Nanobody variants against a bacterial pyridoxal phosphate homeostasis protein

Target, pyridoxal phosphate homeostasis protein: MTSVADNLAVIRQRIREAALRAGRDPASVHLLAVSKTVPMERILDACRAGVNVFGENKVQEAVGKLESPGAADCRWHFIGHLQKNKVKYVVGRFDLIHSVDSIELAEKLNAESEKQGMVTNALIQVNVSGEASKYGVDPDHLGDLLRRSGALSGIAVKGLMTIPPYTPDAEEARKHFVSLRTLRDRMCEKAIPGVTLTELSMGMSHDFEIAIEEGATWVRVGTALFGERAG

Starting nanobody, numbered sequentially along its chain: QVQLQESGGGLVQPGGSLRLSCAASGRTSSIAVMSWFRQAPGKEREFVATALWGFSITFYADSVQGRFTVSRDNAKNTVYLQMNSLKPEDTAVYYCAIQLAGRAAGKFDYWGQGTQVTVSS

The predicted pose of the binder on its target:
Amino acid sequence: MTSVADNLAVIRQRIREAALRAGRDPASVHLLAVSKTVPMERILDACRAGVNVFGENKVQEAVGKLESPGAADCRWHFIGHLQKNKVKYVVGRFDLIHSVDSIELAEKLNAESEKQGMVTNALIQVNVSGEASKYGVDPDHLGDLLRRSGALSGIAVKGLMTIPPYTPDAEEARKHFVSLRTLRDRMCEKAIPGVTLTELSMGMSHDFEIAIEEGATWVRVGTALFGERAG
Amino acid sequence: QVQLQESGGGLVQPGGSLRLSCAASGRTSSIAVMSWFRQAPGKEREFVATALWGFSITFYADSVQGRFTVSRDNAKNTVYLQMNSLKPEDTAVYYCAIQLAGRAAGKFDYWGQGTQVTVSS
């Protein structure tokens, strides 16, 4: 039995319990295994153990993994910052891109998607903390970005994502998750054409139970699944 | 159990101002979001403004942006709605509502009884 399989069982139980505390169906919460810096052999072991979706942060690393034998048995999301000049390496390779935070990036994704004859699923990354040095669209500009992205035929916006500041006390992250959920709800009430905001990607290894309690549909777990150093 | 009590409604001329208050009492330690809604005669209840607990982030309906200001006093568990430049279209019953932490998205757990605002033409 690999340590990943044991860790997965623990994480699934924690997901189930958090969802039930919030009065939610546990099946409405999906685990995304954060695979940055994880060797492909360990990714495939996790896939065989029942982990279905992997999240990559950097295009160069991700392309190498996606070209490896066995990659097609796994599903892939892109969760890191995506530079506009790297869009062509990403379109058609990932089921969901979590990190769209500007109209310029959305337009680049749209153009490449149309060129390849497909639609790219995306989440809009929102900066809920207000830290100027962090990625993500300012909440005050979210509505405009959604409206303009919804007009792009090569992109399907499915929800929102955030990466809040790390805090040692996981409960301190709750306010950021409430903020993202509230933003999603307010934008849904505007009935923006071309946009269906069902997904909330929020919560990581140290705070995903809190995020689930506040409505997360994707939780991004790395260290709790793969371990910090022993891989 | 949380009880919500709105106050500050009344009759005002167009262009005037009112300040609404919503005080929460009871088991208030888990309040995460406090919001204002309104319902005009014959219309559906609509969102007006929100204040998030622990953040400076506020949200406003397009129809009130720039005229209304929401604020909160967490020590008193009270949300305020300052309404300036009032119009006859603002005539409605105004409701305060809260979401508790740890509840799934979109659901307001407690609602006040409402306070009437009438902007006479």

Every structure and binding outcome described here was predicted by computation, and none was measured.

Variant 1. G54K in CDR2 and A105L in CDR3 together left predicted binding about level with the starting design. The binder's G54 had only grazed target K175, and the lysine made no lasting contact. A105 had brushed target D185, while the leucine brushed target G23 instead. The binder's A104 picked up packing against target E214, but neither enlarged side chain found much to hold. The edits were not kept.

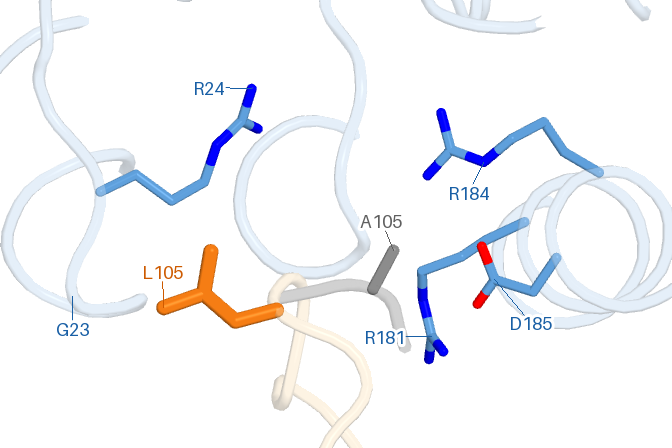
A105L near target G23, R24, R181, R184 and D185, with the old side chain in gray, the new one in orange and target residues in blue. In every panel, a dashed line is a polar contact in that particular model; the text goes by what most predictions agree on, which may be fewer bonds.

Variant 2. With F59T in CDR2, predicted binding strength was far lower than for the starting design. The phenylalanine had rested against L183 and R186 on a target helix, and with threonine the binder could not be placed reliably. A leucine and the aliphatic stem of an arginine offer a nonpolar surface, which a short, partly polar side chain probably could not cover. F59 stayed.

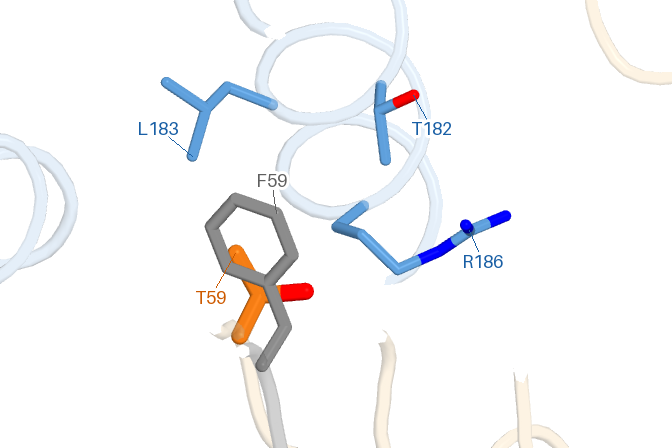
F59T beside target T182, L183 and R186.

Variant 3. Swapped into the starting design, F59L in CDR2 and R103K in CDR3 boosted predicted binding. Leucine kept the packing against target L183 and R186, so that patch apparently did not require an aromatic ring. R103 had made glancing contact with target R181, E213 and E214, whereas the lysine skimmed only E213. Next door, the binder's A104 gained a backbone-to-backbone hydrogen bond with target E213. The gain could not be assigned to either edit alone, and both were carried forward in the best design so far.

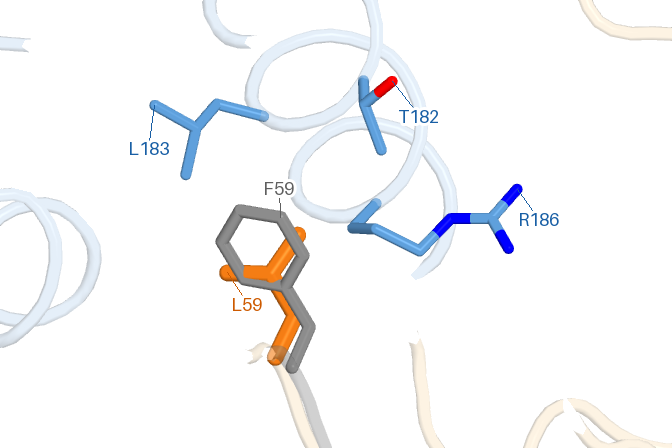
F59L beside target T182, L183 and R186.

Variant 4. Carrying G102P in CDR3, the binder was predicted to bind more weakly than the best design so far. The glycine backbone had hydrogen-bonded to target E214, and the proline variant had no dependable modelled position on the target. Proline lacks a backbone NH and restricts the shapes a loop can take, either of which may have mattered in this version of CDR3. The edit was dropped.

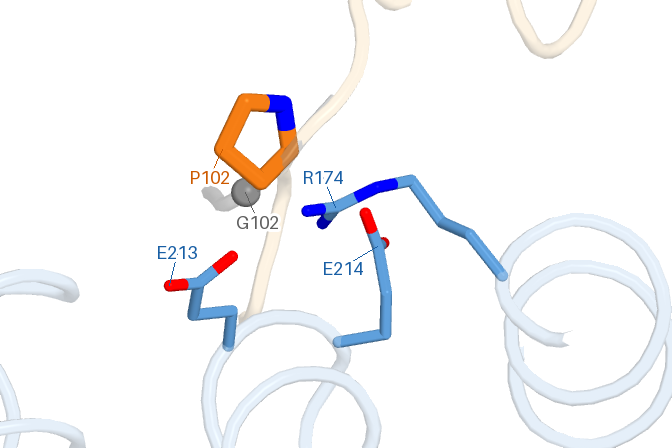
G102P near target R174, E213 and E214.

Variant 5. G102L made the binder a much weaker predicted partner than the best design so far. No trustworthy complex emerged, so there were no new contacts to compare with the glycine's backbone hydrogen bond to target E214. Leucine retains its backbone NH, which suggested that bulk was the difficulty where the loop ran close to the target. Glycine was retained.

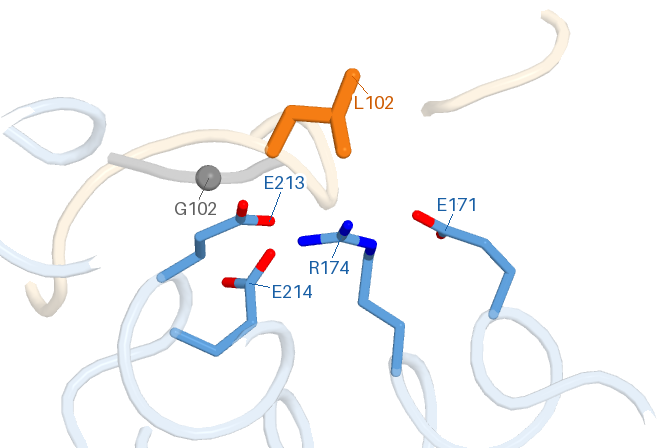
G102L near target E171, R174, E213 and E214.

Variant 6. Computed binding strength for K103N in CDR3 was higher than for the best design so far. The lysine had scarcely reached target E213, while the asparagine residue formed a backbone hydrogen bond with target R181. The binder's A104 lost its backbone pairing with target E213 in the exchange. A shorter, neutral side chain may have let the loop settle nearer R181, whose positive charge would not welcome a lysine. K103N was carried forward.

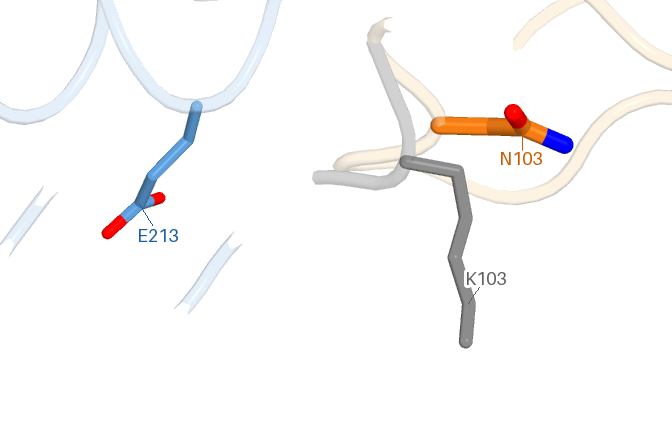
K103N near target E213.

Variant 7. Introduced into the best design so far, T58H in CDR2 did not appreciably alter predicted binding. Neither threonine nor histidine held a consistent contact with the target. Although position 58 adjoins the binder's L59, its side chain appeared to lie outside the interface. The edit was not kept.

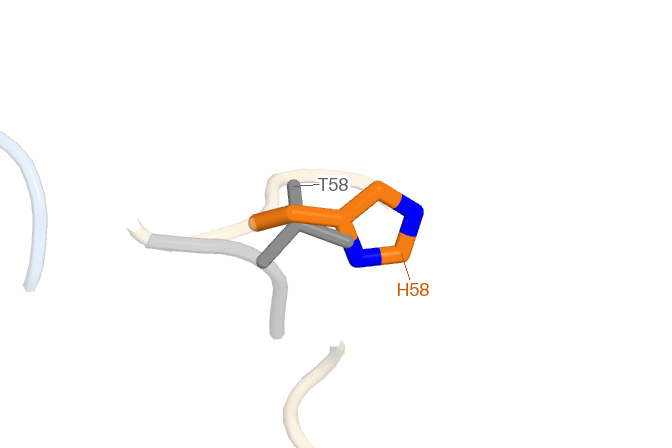
T58H, with no target residue close enough to be drawn.

Variant 8. Carrying G102P, this time next to N103, the binder improved in predicted binding over the best design so far. The glycine's backbone hydrogen bond to target E214 gave way to proline packing against target E213. The binder's N103 took up a backbone hydrogen bond to E214, its A104 regained the backbone pairing with E213, and its W53 came to rest on target R174. The same edit had lowered predicted binding in variant 4, which differed only in having K103. Proline's effect therefore depended on its neighbor, and with asparagine there it plausibly stiffened the loop in a shape that fitted the target. G102P was carried forward.

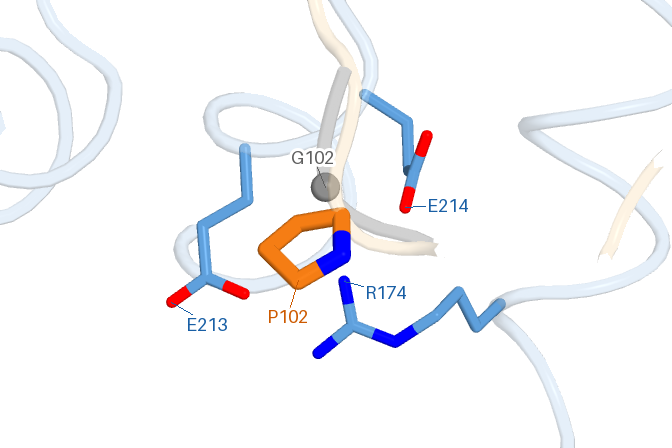
G102P near target R174, E213 and E214.

Variant 9. F108L in CDR3 rendered the binder less potent, by prediction, than the best design so far. The phenylalanine had made only marginal contact with target R186, and leucine made none that persisted. So light a contact did not readily explain the loss. The ring may also have supported CDR3 from within the nanobody, and F108 was retained.

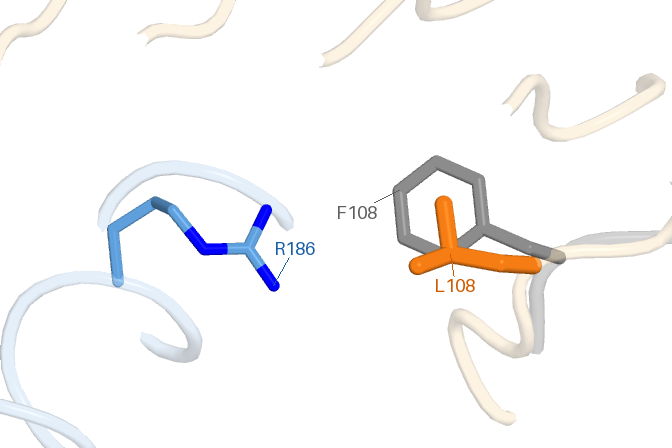
F108L near target R186.

Variant 10. With P102F and G106Q, both in CDR3, modelled binding strength fell far below that of the best design so far. The proline had packed against target E213, and the glycine had lightly touched target R181 and D185. With both replaced, the binder's placement was uncertain. Crowding at 102 would agree with the leucine result in variant 5, but the loop may also have needed glycine's small size or flexibility at 106. The effects could not be separated, and both edits were dropped.

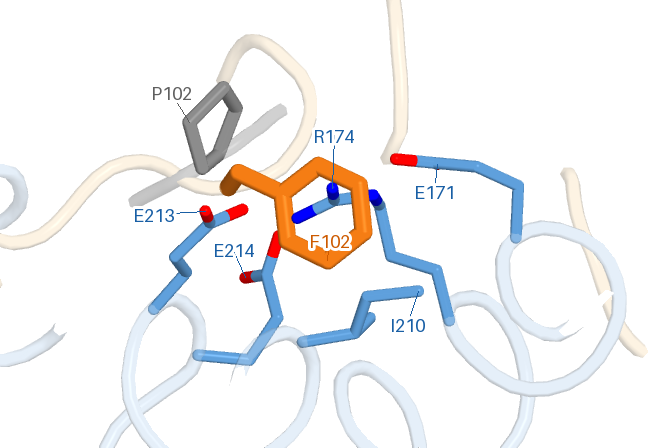
P102F, with the variant overlaid on the earlier design's pose, near target E171, R174, I210, E213 and E214.

Variant 11. Swapped into the best design so far, P102Q severely impaired predicted binding. In place of proline's packing against target E213, the glutamine lay against target R174 and made a backbone hydrogen bond to target E214. These reasonable-looking contacts did not account for so large a drop. Losing proline's constraint on the loop may have contributed, as may the added bulk, since every variant with a larger residue here had fared poorly. P102 stayed.

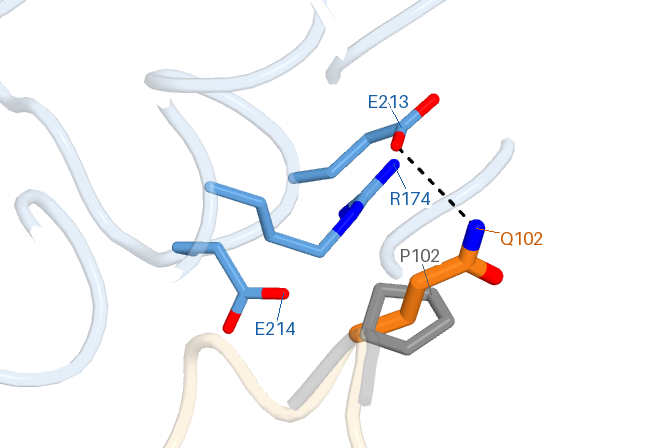
P102Q near target R174, E213 and E214.

Variant 12. Carrying L52I in CDR2 and A104L in CDR3, the binder was predicted to bind far more weakly than the best design so far. L52 had packed against target S179 and T182. A104 had nestled against target R24 and E214 while pairing its backbone with target E213. The variant yielded no convincing bound arrangement. Leucine may have been too large for the alanine's niche, or isoleucine's branching close to the backbone may have spoiled the fit at 52. Neither could be singled out, and neither was kept.

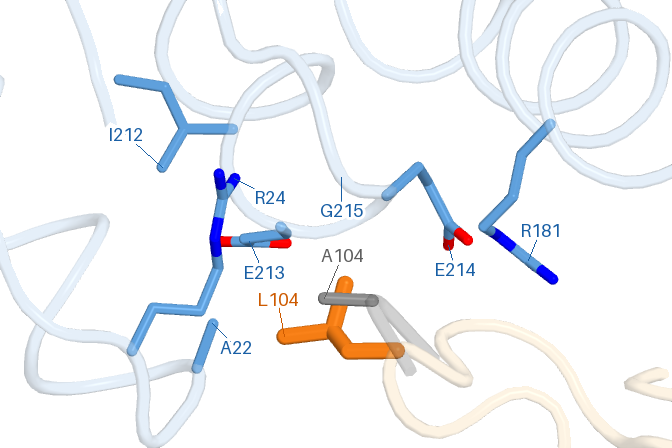
A104L near target A22, R24, R181, I212, E213, E214 and G215.

Variant 13. L52N alone made the binder less potent in the prediction than the best design so far. Leucine had packed against both target S179 and T182, while asparagine kept the T182 packing and hydrogen-bonded to S179. Elsewhere, the binder's I57 moved from target V128 to target L183, its W53 left target R174, and its framework residue D62 gained a salt bridge with target R147. These shifts suggested that the binder had been reseated, and that the new polar contacts did not make up for leucine's nonpolar fit against the helix. L52 was retained.

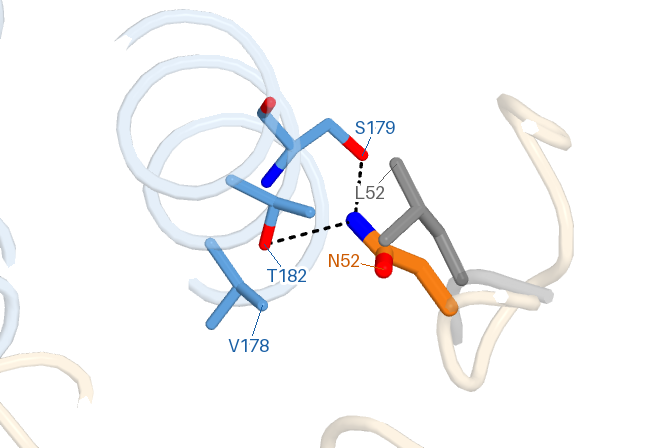
L52N beside target V178, S179 and T182.

Variant 14. Predicted binding strength for Q99E in CDR3 was lower than for the best design so far. Glutamine's hydrogen bond to target R181 became a salt bridge, and the binder's W53 lost its packing against target R174. A salt bridge need not outperform a neutral hydrogen bond, because a charged group costs more to strip of water. That cost may have applied here, along with repulsion from the target's E213 and E214, which the same loop contacted. The edit was dropped.

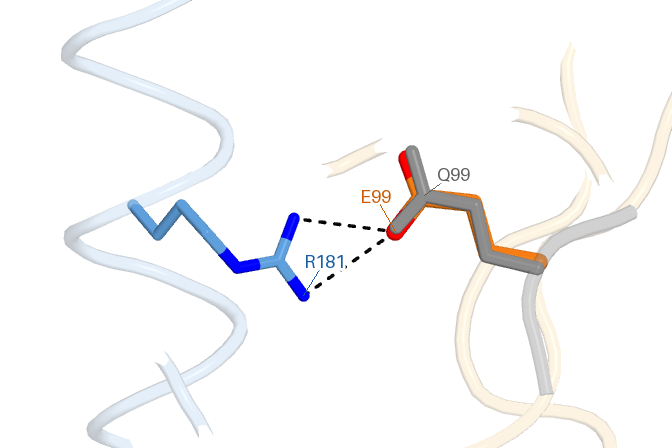
Q99E beside target R181.

Variant 15. Placed in the best design so far, F55E in CDR2 strengthened predicted binding. F55 had packed against target K175 and H176 in the starting design, but by this stage it had no stable contact. Glutamate packed against target K175, H176 and S179 and hydrogen-bonded to H176 and S179. A carboxylate probably suited this polar stretch of helix, with its hydrogen-bond donors and nearby positive charge, better than a nonpolar ring did. The gain came even though the binder's W53 lost contact with target R174. F55E was carried forward.

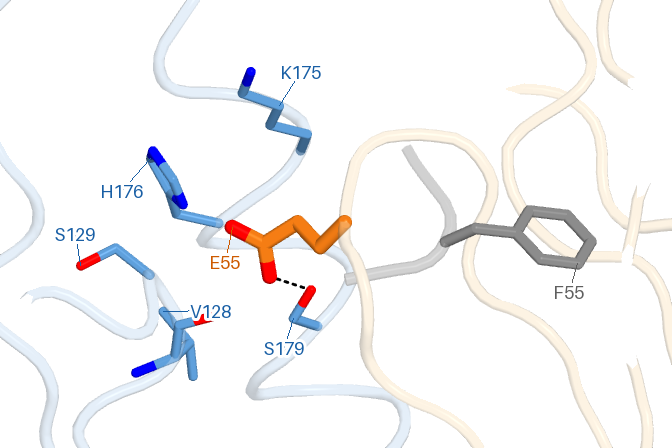
F55E near target V128, S129, K175, H176 and S179.

Variant 16. Carrying E55W, the binder had weaker computed binding than the best design so far. Glutamate's packing against target K175, H176 and S179 disappeared along with its hydrogen bonds, and tryptophan found no lasting contact in their place. As with phenylalanine, a large aromatic group seemed a poor match for a site that favored a hydrogen-bond acceptor. E55 stayed.

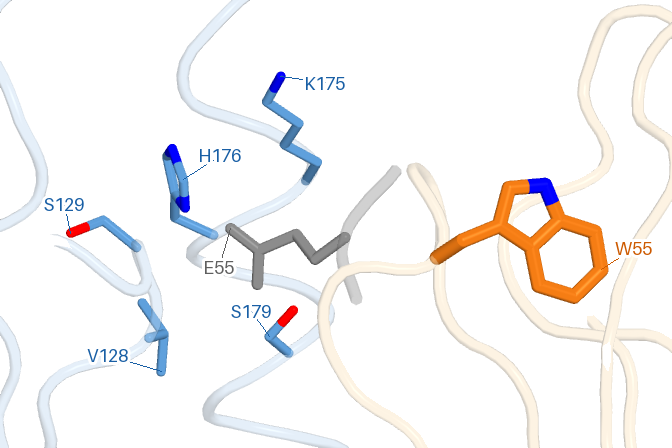
E55W near target V128, S129, K175, H176 and S179.

Variant 17. F108Y in CDR3 left the binder about as potent, by prediction, as the best design so far. Tyrosine brushed target R186 just as phenylalanine had, and its hydroxyl added no evident interaction. Together with the leucine result in variant 9, this suggested that the aromatic ring was what mattered at 108. The edit was not kept.

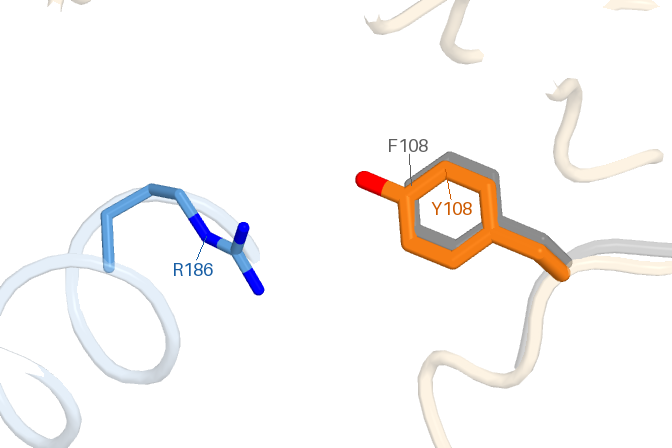
F108Y near target R186.

The best design overall was variant 15, which differed from the start by F55E, F59L, G102P and R103N. It was predicted to bind far better than the starting design, and its interface was modelled with confidence.

Final sequence: QVQLQESGGGLVQPGGSLRLSCAASGRTSSIAVMSWFRQAPGKEREFVATALWGESITLYADSVQGRFTVSRDNAKNTVYLQMNSLKPEDTAVYYCAIQLAPNAAGKFDYWGQGTQVTVSS

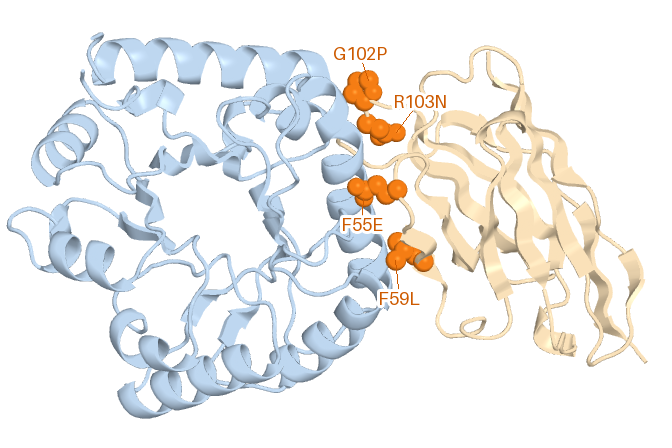
The whole final complex, with the target in pale blue, the binder in pale orange and the side chains that differ from the start as orange spheres.

The predictions favored a binder that laid nonpolar side chains along the target helix running from K175 to R186. The binder's A32 met target V178, L52 met S179 and T182, L59 met L183 and R186, and framework F47 also met R186. Beside that helix, the binder's I57 covered target V128 and P139. Polar partners completed this face: the binder's E55 at target H176 and S179, its neutral Q99 at target R181, and its D62 in a salt bridge with target K190. Positions 32, 47, 57 and 62 were never varied, so their roles rested on modelled contacts alone.

Around target R181, E213, E214 and R24, the predictions favored a compact stretch of CDR3 that bound largely through its backbone, with proline at 102, asparagine at 103 and alanine at 104. The proline helped next to asparagine and hurt next to lysine, so the two are best treated as a pair. An aromatic residue was preferred at binder position 108 despite its slight contact with the target, while the edit at 58 and the paired edits at 54 and 105 made little difference.

The predictions disfavored bulky side chains at binder position 102, a small polar residue at 52 or 59, a negative charge at 99, an aromatic ring at 55 and leucine at 108. L52I, A104L and G106Q appeared only in paired edits that fared very poorly, so each remained suspect without being individually implicated. An added hydrogen bond or salt bridge did not by itself ensure better predicted binding: polar edits helped where the old side chain had been doing little, and hurt where they replaced an established contact.